# Swaps in a minibinder against a nicotinamide-nucleotide amidohydrolase family protein

The target is a nicotinamide-nucleotide amidohydrolase family protein from an Actinomycetes bacterium.

Target sequence: MKDVTSEMVKRVIALLRERGETLSVAESLTGGGLGAAITMIPGASEVFAGGVITYTNAAKIAQVAVSEETLKTHGAVSEECAIEMATGVQALLSTTWAISTTGVAGPDPVDDLPVGTVWIAITGAGQVAGEVAAHTLELALSGDRHSIQIGTIASAIASFERILIS

Starting binder: MSERIEKIKAFLKSLGFHFRIGDDGRLTAVISEDAKVTVRSPNPEVKLAIARDLAEILKEALQ

The two are predicted to dock like this:
């Protein structure tokens, strides 16, 4: 049986192909699971450029140019950091769209943020519209580490599909 | 702006989800005791649609 996420990824890939557009990802708490969900679908390489796993603050700075000020002021689990991760990987891999994930998968809280705090940012091709459309989602989830990661991945893909068809 | 926000709230409530729109225009959906989502988007219709989609997906995924 195909899971709900796989069906959404199939539609996302088809939409990106029709539009001639590409996608990259910058993952923290999901640890590569978002990229894995995408690459399980045959034909993903036509639209998916790849991504980075920026698990530490140093990696966020070095690989996707998250500013030290953002990390100091807002922390790694924040709207501001999620936006910078997405815009950073978008520039790094020269893709039309980018998705970032950062959050607290547990079992322990981070920076006084409860387990299940998640930020997703989706940045895209606002150049044609004269605007970079930054969409952000904050999730407050319960459950174990795996459930939080799976919920984050499904939410990122579902939100991206909605943006593409809108 | 205030009228558009009230229409969005009424629509979301008619779908049976508990929704709140903050002073900054962010829309928060309470999905269950175990899940909440807050969405910011420059397009109000996309914001509403994302919140609805996520409420349905996360309700099923977390059960």
């Amino acid at each position: 049986m195909k899971d709900v996420t796989s069906e959404m990824v199939k539609r996302v890939i088809a939409l990106l192909r029709e539009r001639g557009e590409t996608l990259s990802v910058a993952e923290s708490l999901t640890g590569g699971g978002l990229g894995a969900a995408i690459t399980m679908i045959p034909g993903a390489s036509e639209v998916f450029a790849g991504g980075v796993i920026t698990y530490t603050n140093a990696a966020k700075i070095a690989q996707v140019a998250v500013s030290e000020e953002t990390l100091k002021t807002h922390g790694a689990v924040s709207e501001e950091c999620a936006i910078e991760m997405a815009t950073g990987v978008q520039a790094l891999l020269s893709t039309t769209w980018a998705i970032s994930t950062t959050g607290v998968a547990g079992p322990d809280p981070v920076d006084d943020l409860p387990v299940g705090t998640v930020w997703i940012a989706i940045t895209g091709a606002g150049q044609v519209a004269g605007e970079v459309a930054a969409h952000t989602l904050e999730l407050a989830l319960s459950g174990d580490r795996h459930s939080i990661q799976i919920g984050t991945i499904a939410s990122a893909i579902a939100s991206f599909e909605r943006i593409l068809i809108s | 702006m205030s009228e558009r926000i009230e229409k969005i709230k009424a629509f979301l409530k008619s779908l049976g989800f508990h929704f709140r729109i903050g002073d900054d225009g962010r829309l928060t959906a309470v999905i269950s005791e175990d899940a909440k989502v807050t969405v910011r988007s420059p397009n109000p219709e996309v914001k509403l649609a994302i919140a609805r989609d996520l409420a349905e997906i996360l309700k099923e995924a977390l059960q």

All structures and binding changes here were computed, not measured, and reflect how a model rated each variant's interface.

## Step 1: V46R

The binder's V46, in helix 2, grazed the target's H135, R162, I163 and S166. Arginine there was predicted to be severely damaging, so the starting design remained the baseline. The model could not place the variant with confidence, perhaps because a long, positive side chain was crowded beside the target's R162.

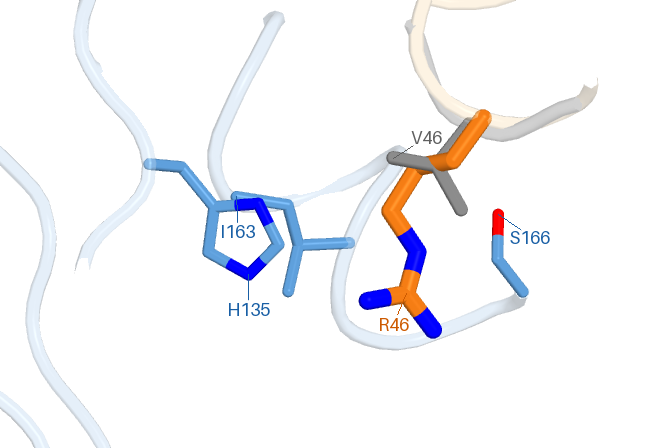
V46R near the target's H135, I163 and S166, with the old side chain gray, the new one orange and target residues blue. Here and below, any dashes link polar atoms that lie close in one sampled model; a bond that most other predictions lack is treated as absent in the text.

## Step 2: A49V

Further along helix 2, A49 rested against the target's R162. The valine variant underperformed in silico and was dropped. V49 still touched R162, but the binder's I50 lost the target's I163, and its L54 lost L137. The extra bulk may have nudged the helix away.

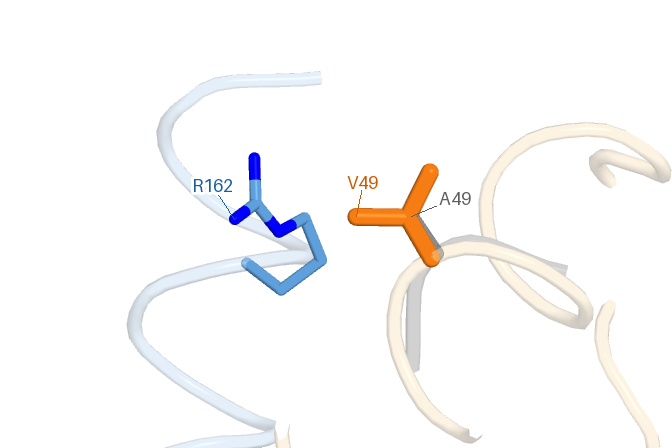
A49V beside the target's R162.

## Step 3: V39M

V39, on the binder's strand 3, only brushed the target's T136. Methionine reduced predicted binding and was not kept. No reliable complex emerged, though one possibility is that the strand favored valine's compact, branched shape.

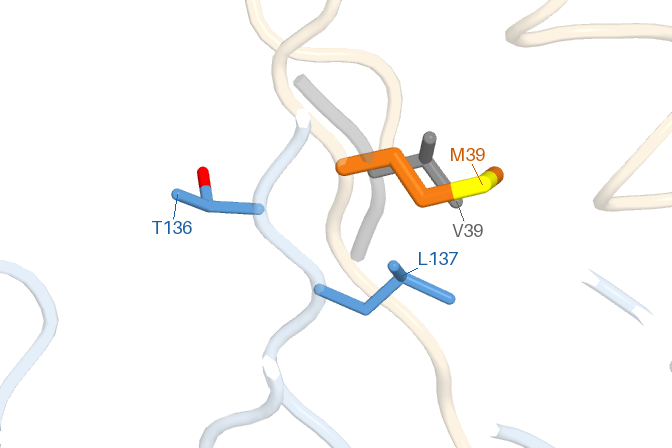
V39M with the target's T136 and L137.

## Step 4: R26D

From strand 2 of the binder, R26 formed a salt bridge with the target's E79. Aspartate was inferior by the score, so arginine stayed. The binding mode became uncertain, plausibly because a complementary charge had been replaced by a repelling one.

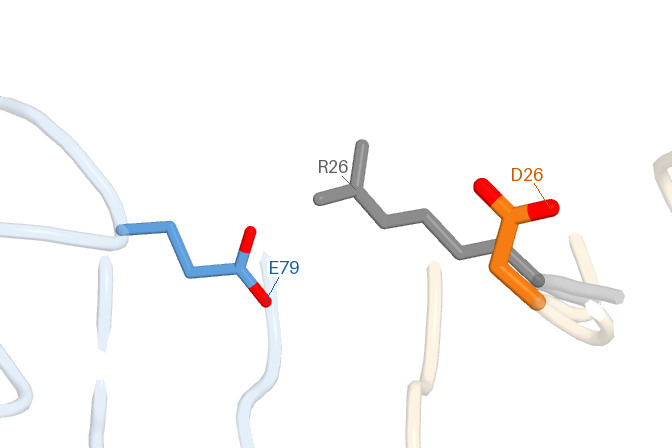
R26D and the target's E79.

## Step 5: D53N

D53, in helix 2, made a salt bridge with the target's R162. The swap to asparagine was predicted to be damaging and was discarded. N53 lay against R162 without pairing charges; the binder's A49 lost R162, while its V46 gained the target's I163. Since asparagine is about the size of aspartate, the missing charge was the likely cause.

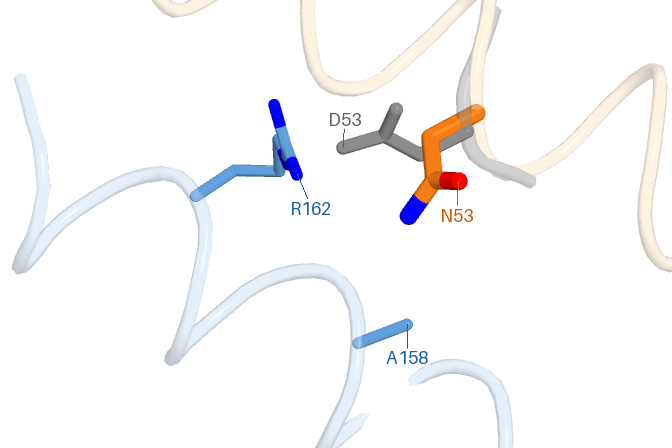
D53N near the target's A158 and R162.

## Step 6: R26Y

Tyrosine next replaced R26, the salt-bridge partner of the target's E79. Predicted binding fell, and the baseline stood. Y26 leaned on E79 and hydrogen-bonded to it, and the binder's A61 reached the target's M1. A neutral hydrogen bond apparently could not substitute for the charge pair.

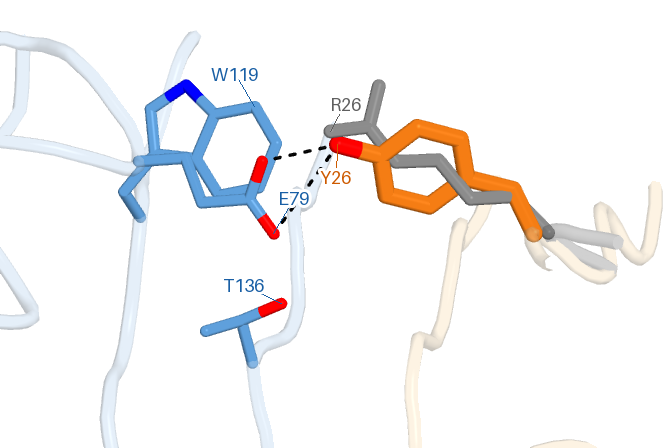
R26Y with the target's E79, W119 and T136.

## Step 7: V46F

Phenylalanine was tried at V46, which lightly touched the target's H135, R162, I163 and S166. This variant underperformed in silico and was set aside. F46 pressed against R162 and I163, and the binder's I57 and L62 gained the target's A154 and S147. However, the binder's P42, I50 and L54 lost H135, I163 and L137, respectively. Like arginine, the ring was probably too large for the site.

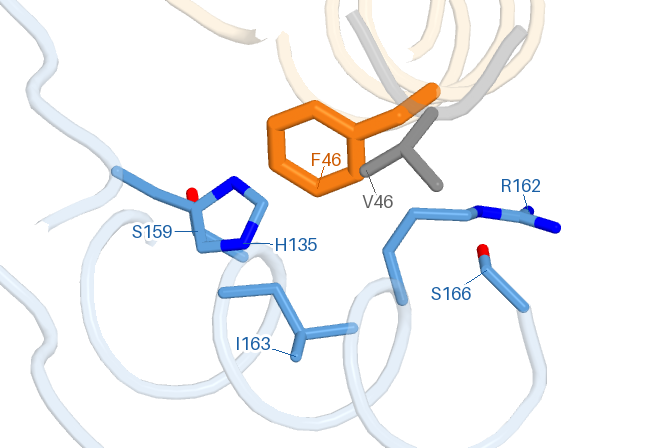
V46F among the target's H135, S159, R162, I163 and S166.

## Step 8: E33D

E33, in a binder loop, had only a glancing contact with the target's S142. Shortening it to aspartate was predicted to be tolerated, with no clear gain, and the baseline stayed. D33 made no consistent target contact, suggesting that this position contributed little.

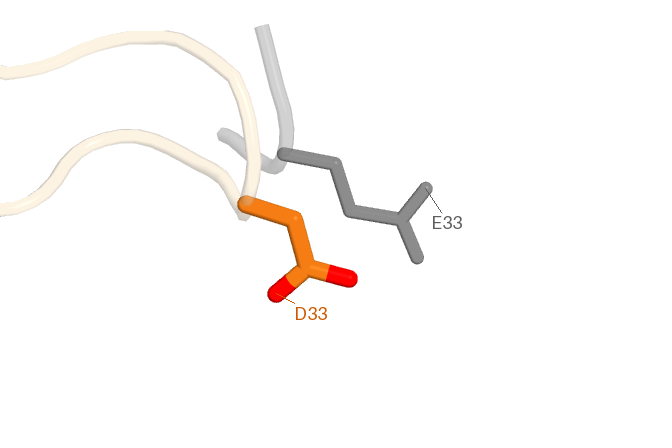
E33D, with no target residue close enough to be drawn.

## Step 9: R26H

This swap put histidine in place of R26, which paired with the target's E79. It was inferior by the score and was not adopted. H26 had no lasting contact with the target. Shorter and mostly neutral, it presumably lacked both arginine's reach and its charge.

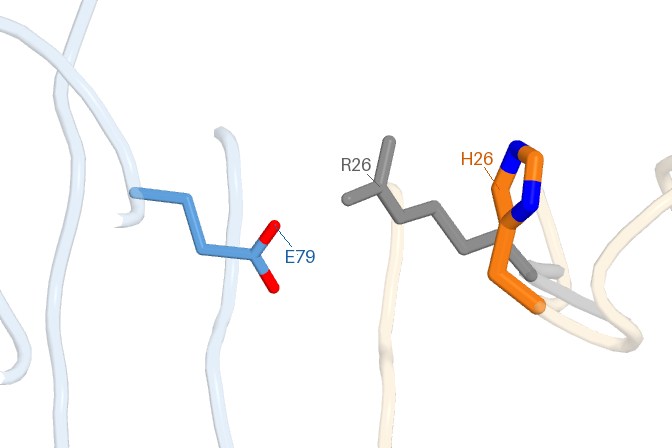
R26H and the target's E79.

## Step 10: P42A

P42, in the loop after strand 3, sat against the target's H135. With alanine, predicted binding was reduced, so proline was retained. The model found no convincing arrangement of the two chains. Proline's ring may have supplied both a contact surface and a stiffer loop.

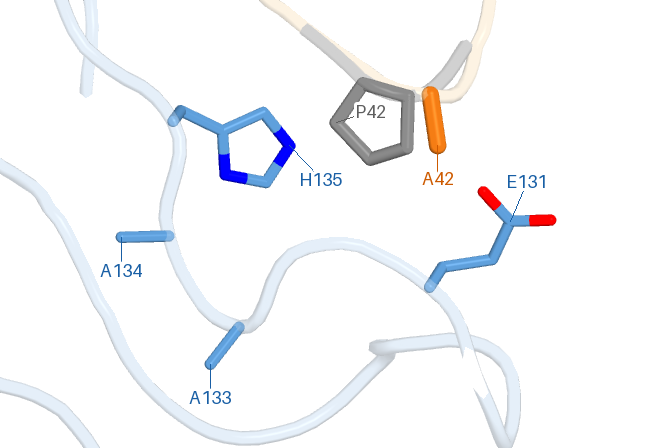
P42A near the target's E131, A133, A134 and H135.

## Step 11: T38Y

The backbone of the binder's T38 hydrogen-bonded to that of the target's E138, pairing strand with strand. Tyrosine was far inferior by the score and was rejected. The variant could not be docked reliably. Backbone bonds need no particular side chain, so the old contact alone did not explain such a large loss.

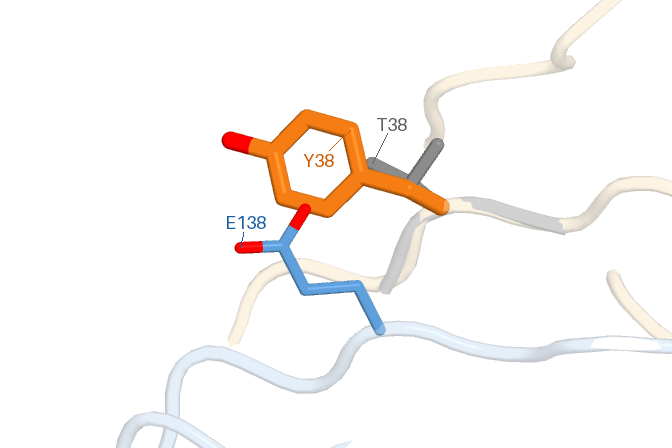
T38Y beside the target's E138.

## Step 12: S41T

Just past strand 3, the binder's S41 nestled against the target's H135 and hydrogen-bonded to it. Threonine underperformed in silico, leaving the baseline in place. T41 kept the contact but not the hydrogen bond, and the binder's L54 lost the target's L137. The added methyl group may have misaligned the hydroxyl.

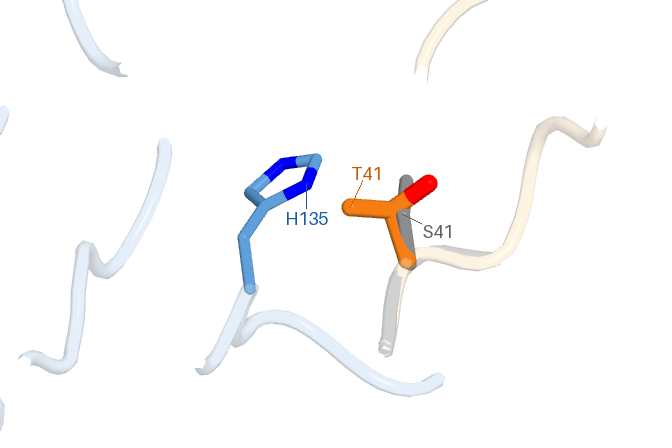
S41T beside the target's H135.

## Step 13: S41V

Valine then replaced the same serine, the hydrogen-bond partner of the target's H135. Predicted binding dropped sharply, and serine stayed. No trustworthy complex was modelled. Valine is branched like threonine but has no hydroxyl, so together the two swaps suggested a need for a small, polar side chain.

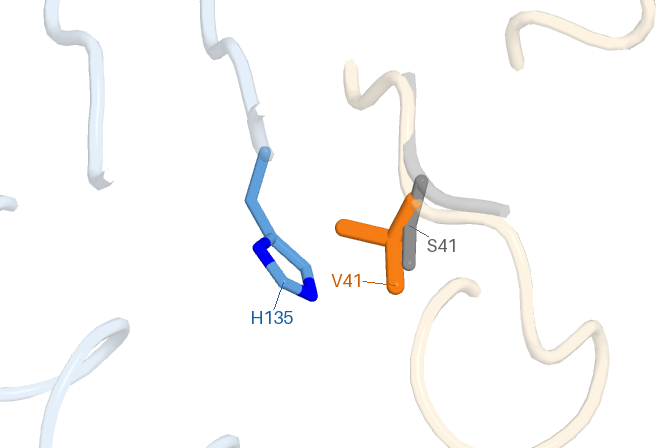
S41V beside the target's H135.

## Step 14: L58M

L58, late in helix 2, lay against the target's L141. Methionine was predicted to be advantageous, and this variant became the baseline. M58 kept the L141 contact, while the binder's V39 now met the target's L137. A flexible, unbranched hydrophobic chain may have let the helix and strand settle more snugly.

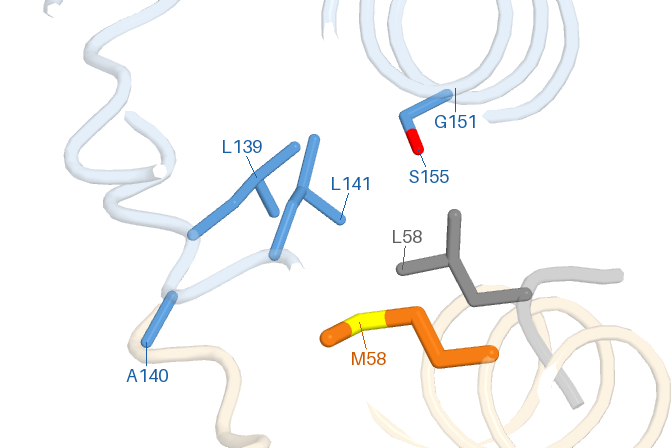
L58M among the target's L139, A140, L141, G151 and S155.

## Step 15: V39E

In the new baseline, the binder's V39 rested on the target's L137. Glutamate there underperformed badly in silico and was discarded. As with methionine, the placement was uncertain. Both longer side chains may have fitted poorly, with glutamate also bringing a charge to a hydrophobic contact.

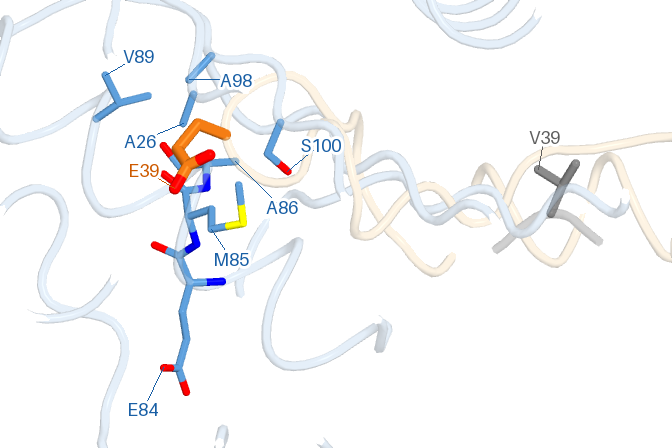
V39E laid onto the earlier design's pose, with target residues including E84, M85, A86 and V89.

## Step 16: V46R

Arginine was tried again at V46, now in the L58M baseline, where the valine skimmed the target's H135, I163 and S166. The swap was predicted to be highly damaging and was dropped. The complex again could not be modelled with confidence, consistent with little room at this position.

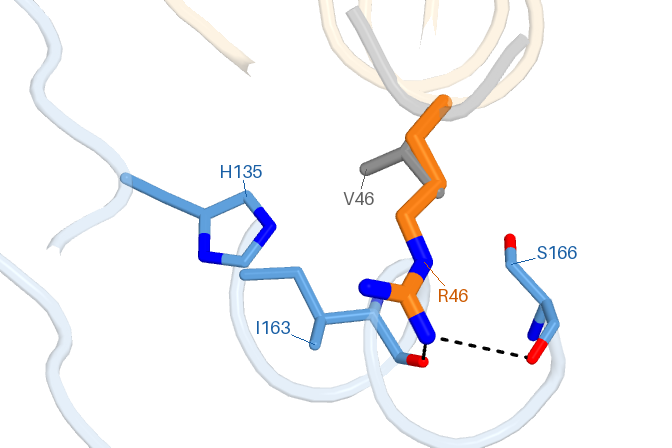
V46R near the target's H135, I163 and S166.

## Step 17: D34H

In this baseline, the binder's loop residue D34 made only faint contact with the target's A140 and S142. Histidine left predicted binding essentially unchanged and was not carried forward. H34 formed a hydrogen bond to S142 involving the backbone, which seemed to add little at this edge of the interface.

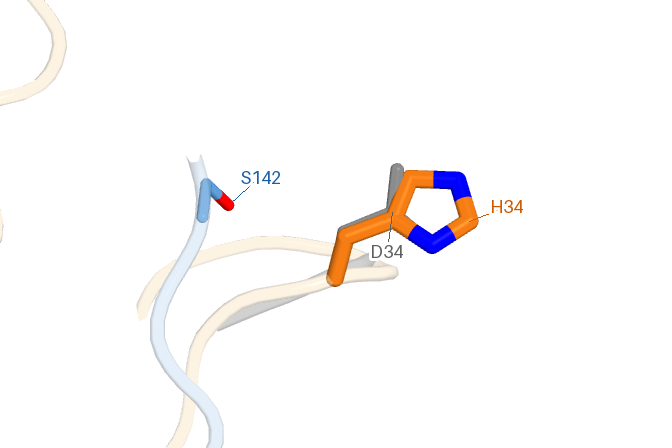
D34H beside the target's S142.

## Step 18: A35T

A35, at the start of strand 3, just brushed the target's A140. The threonine variant outperformed the baseline in silico and replaced it, keeping L58M. T35 hydrogen-bonded to the target's S142, and the binder's M58 gained the target's L139. Threonine suits strands and carries a hydroxyl, so it probably helped anchor this end of the pairing.

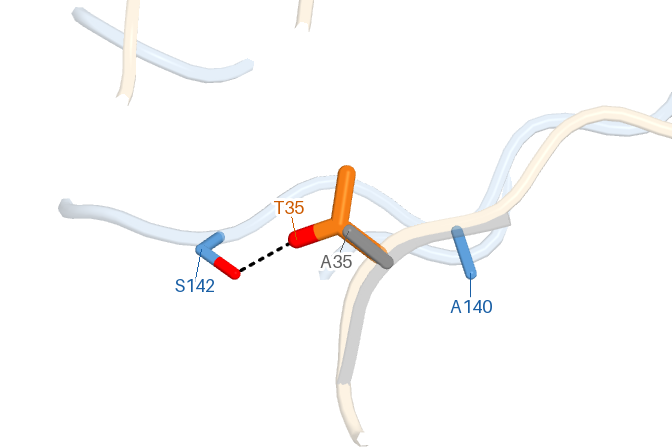
A35T with the target's A140 and S142.

## Step 19: L54V

In the A35T/L58M baseline, L54 of helix 2 leaned on the target's S155. Valine improved predicted binding and was kept. V54 touched both S155 and L137 of the target. The binder's V37 and I50 also gained L137, although its V39 lost that contact, and its I57 reached the target's M1. The smaller side chain likely let its neighbors close in around L137.

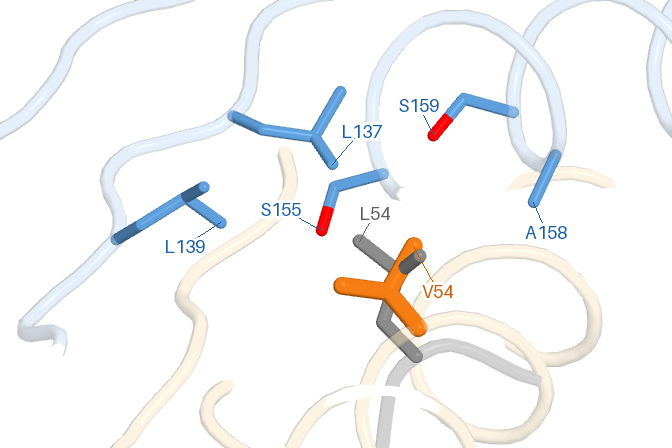
L54V among the target's L137, L139, S155, A158 and S159.

## The final design

The best design carried A35T/L54V/L58M. It was far superior to the start by the score, and its interface was predicted with confidence.

Final binder: MSERIEKIKAFLKSLGFHFRIGDDGRLTAVISEDTKVTVRSPNPEVKLAIARDVAEIMKEALQ

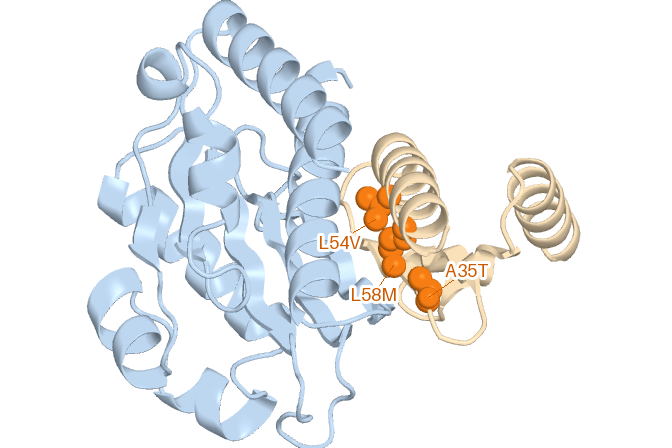
The final complex, with the target pale blue, the binder pale orange and the side chains that differ from the start as orange spheres.

## What this target wants from a binder

The predictions favored a binder strand paired with the target's strand, through backbone hydrogen bonds from K36, T38 and R40 to the target's A140, E138 and T136. Small hydroxyl side chains suited both ends: the binder's T35 for the target's S142, and S41, backed by P42, for the target's H135.

Alongside, the models favored closely fitted hydrophobic residues. The binder's V37, I50, V54 and M58 together covered the target's L137, L139, L141 and the helix face from S155 to I163, while its I57 met the target's M1, M8 and A154. Complementary charges flanked this patch, with the binder's R26 and R40 facing the target's E79, and its D53 facing the target's R162. Several of these positions, including V37, R40, I50 and I57, were never swapped, so their roles rested on modelled contacts alone.

The predictions argued against removing the charge at binder positions 26 or 53, enlarging 39, 46 or 49, branching at 41, and putting tyrosine at 38 or alanine at 42. Loop positions 33 and 34 each tolerated the one swap tried.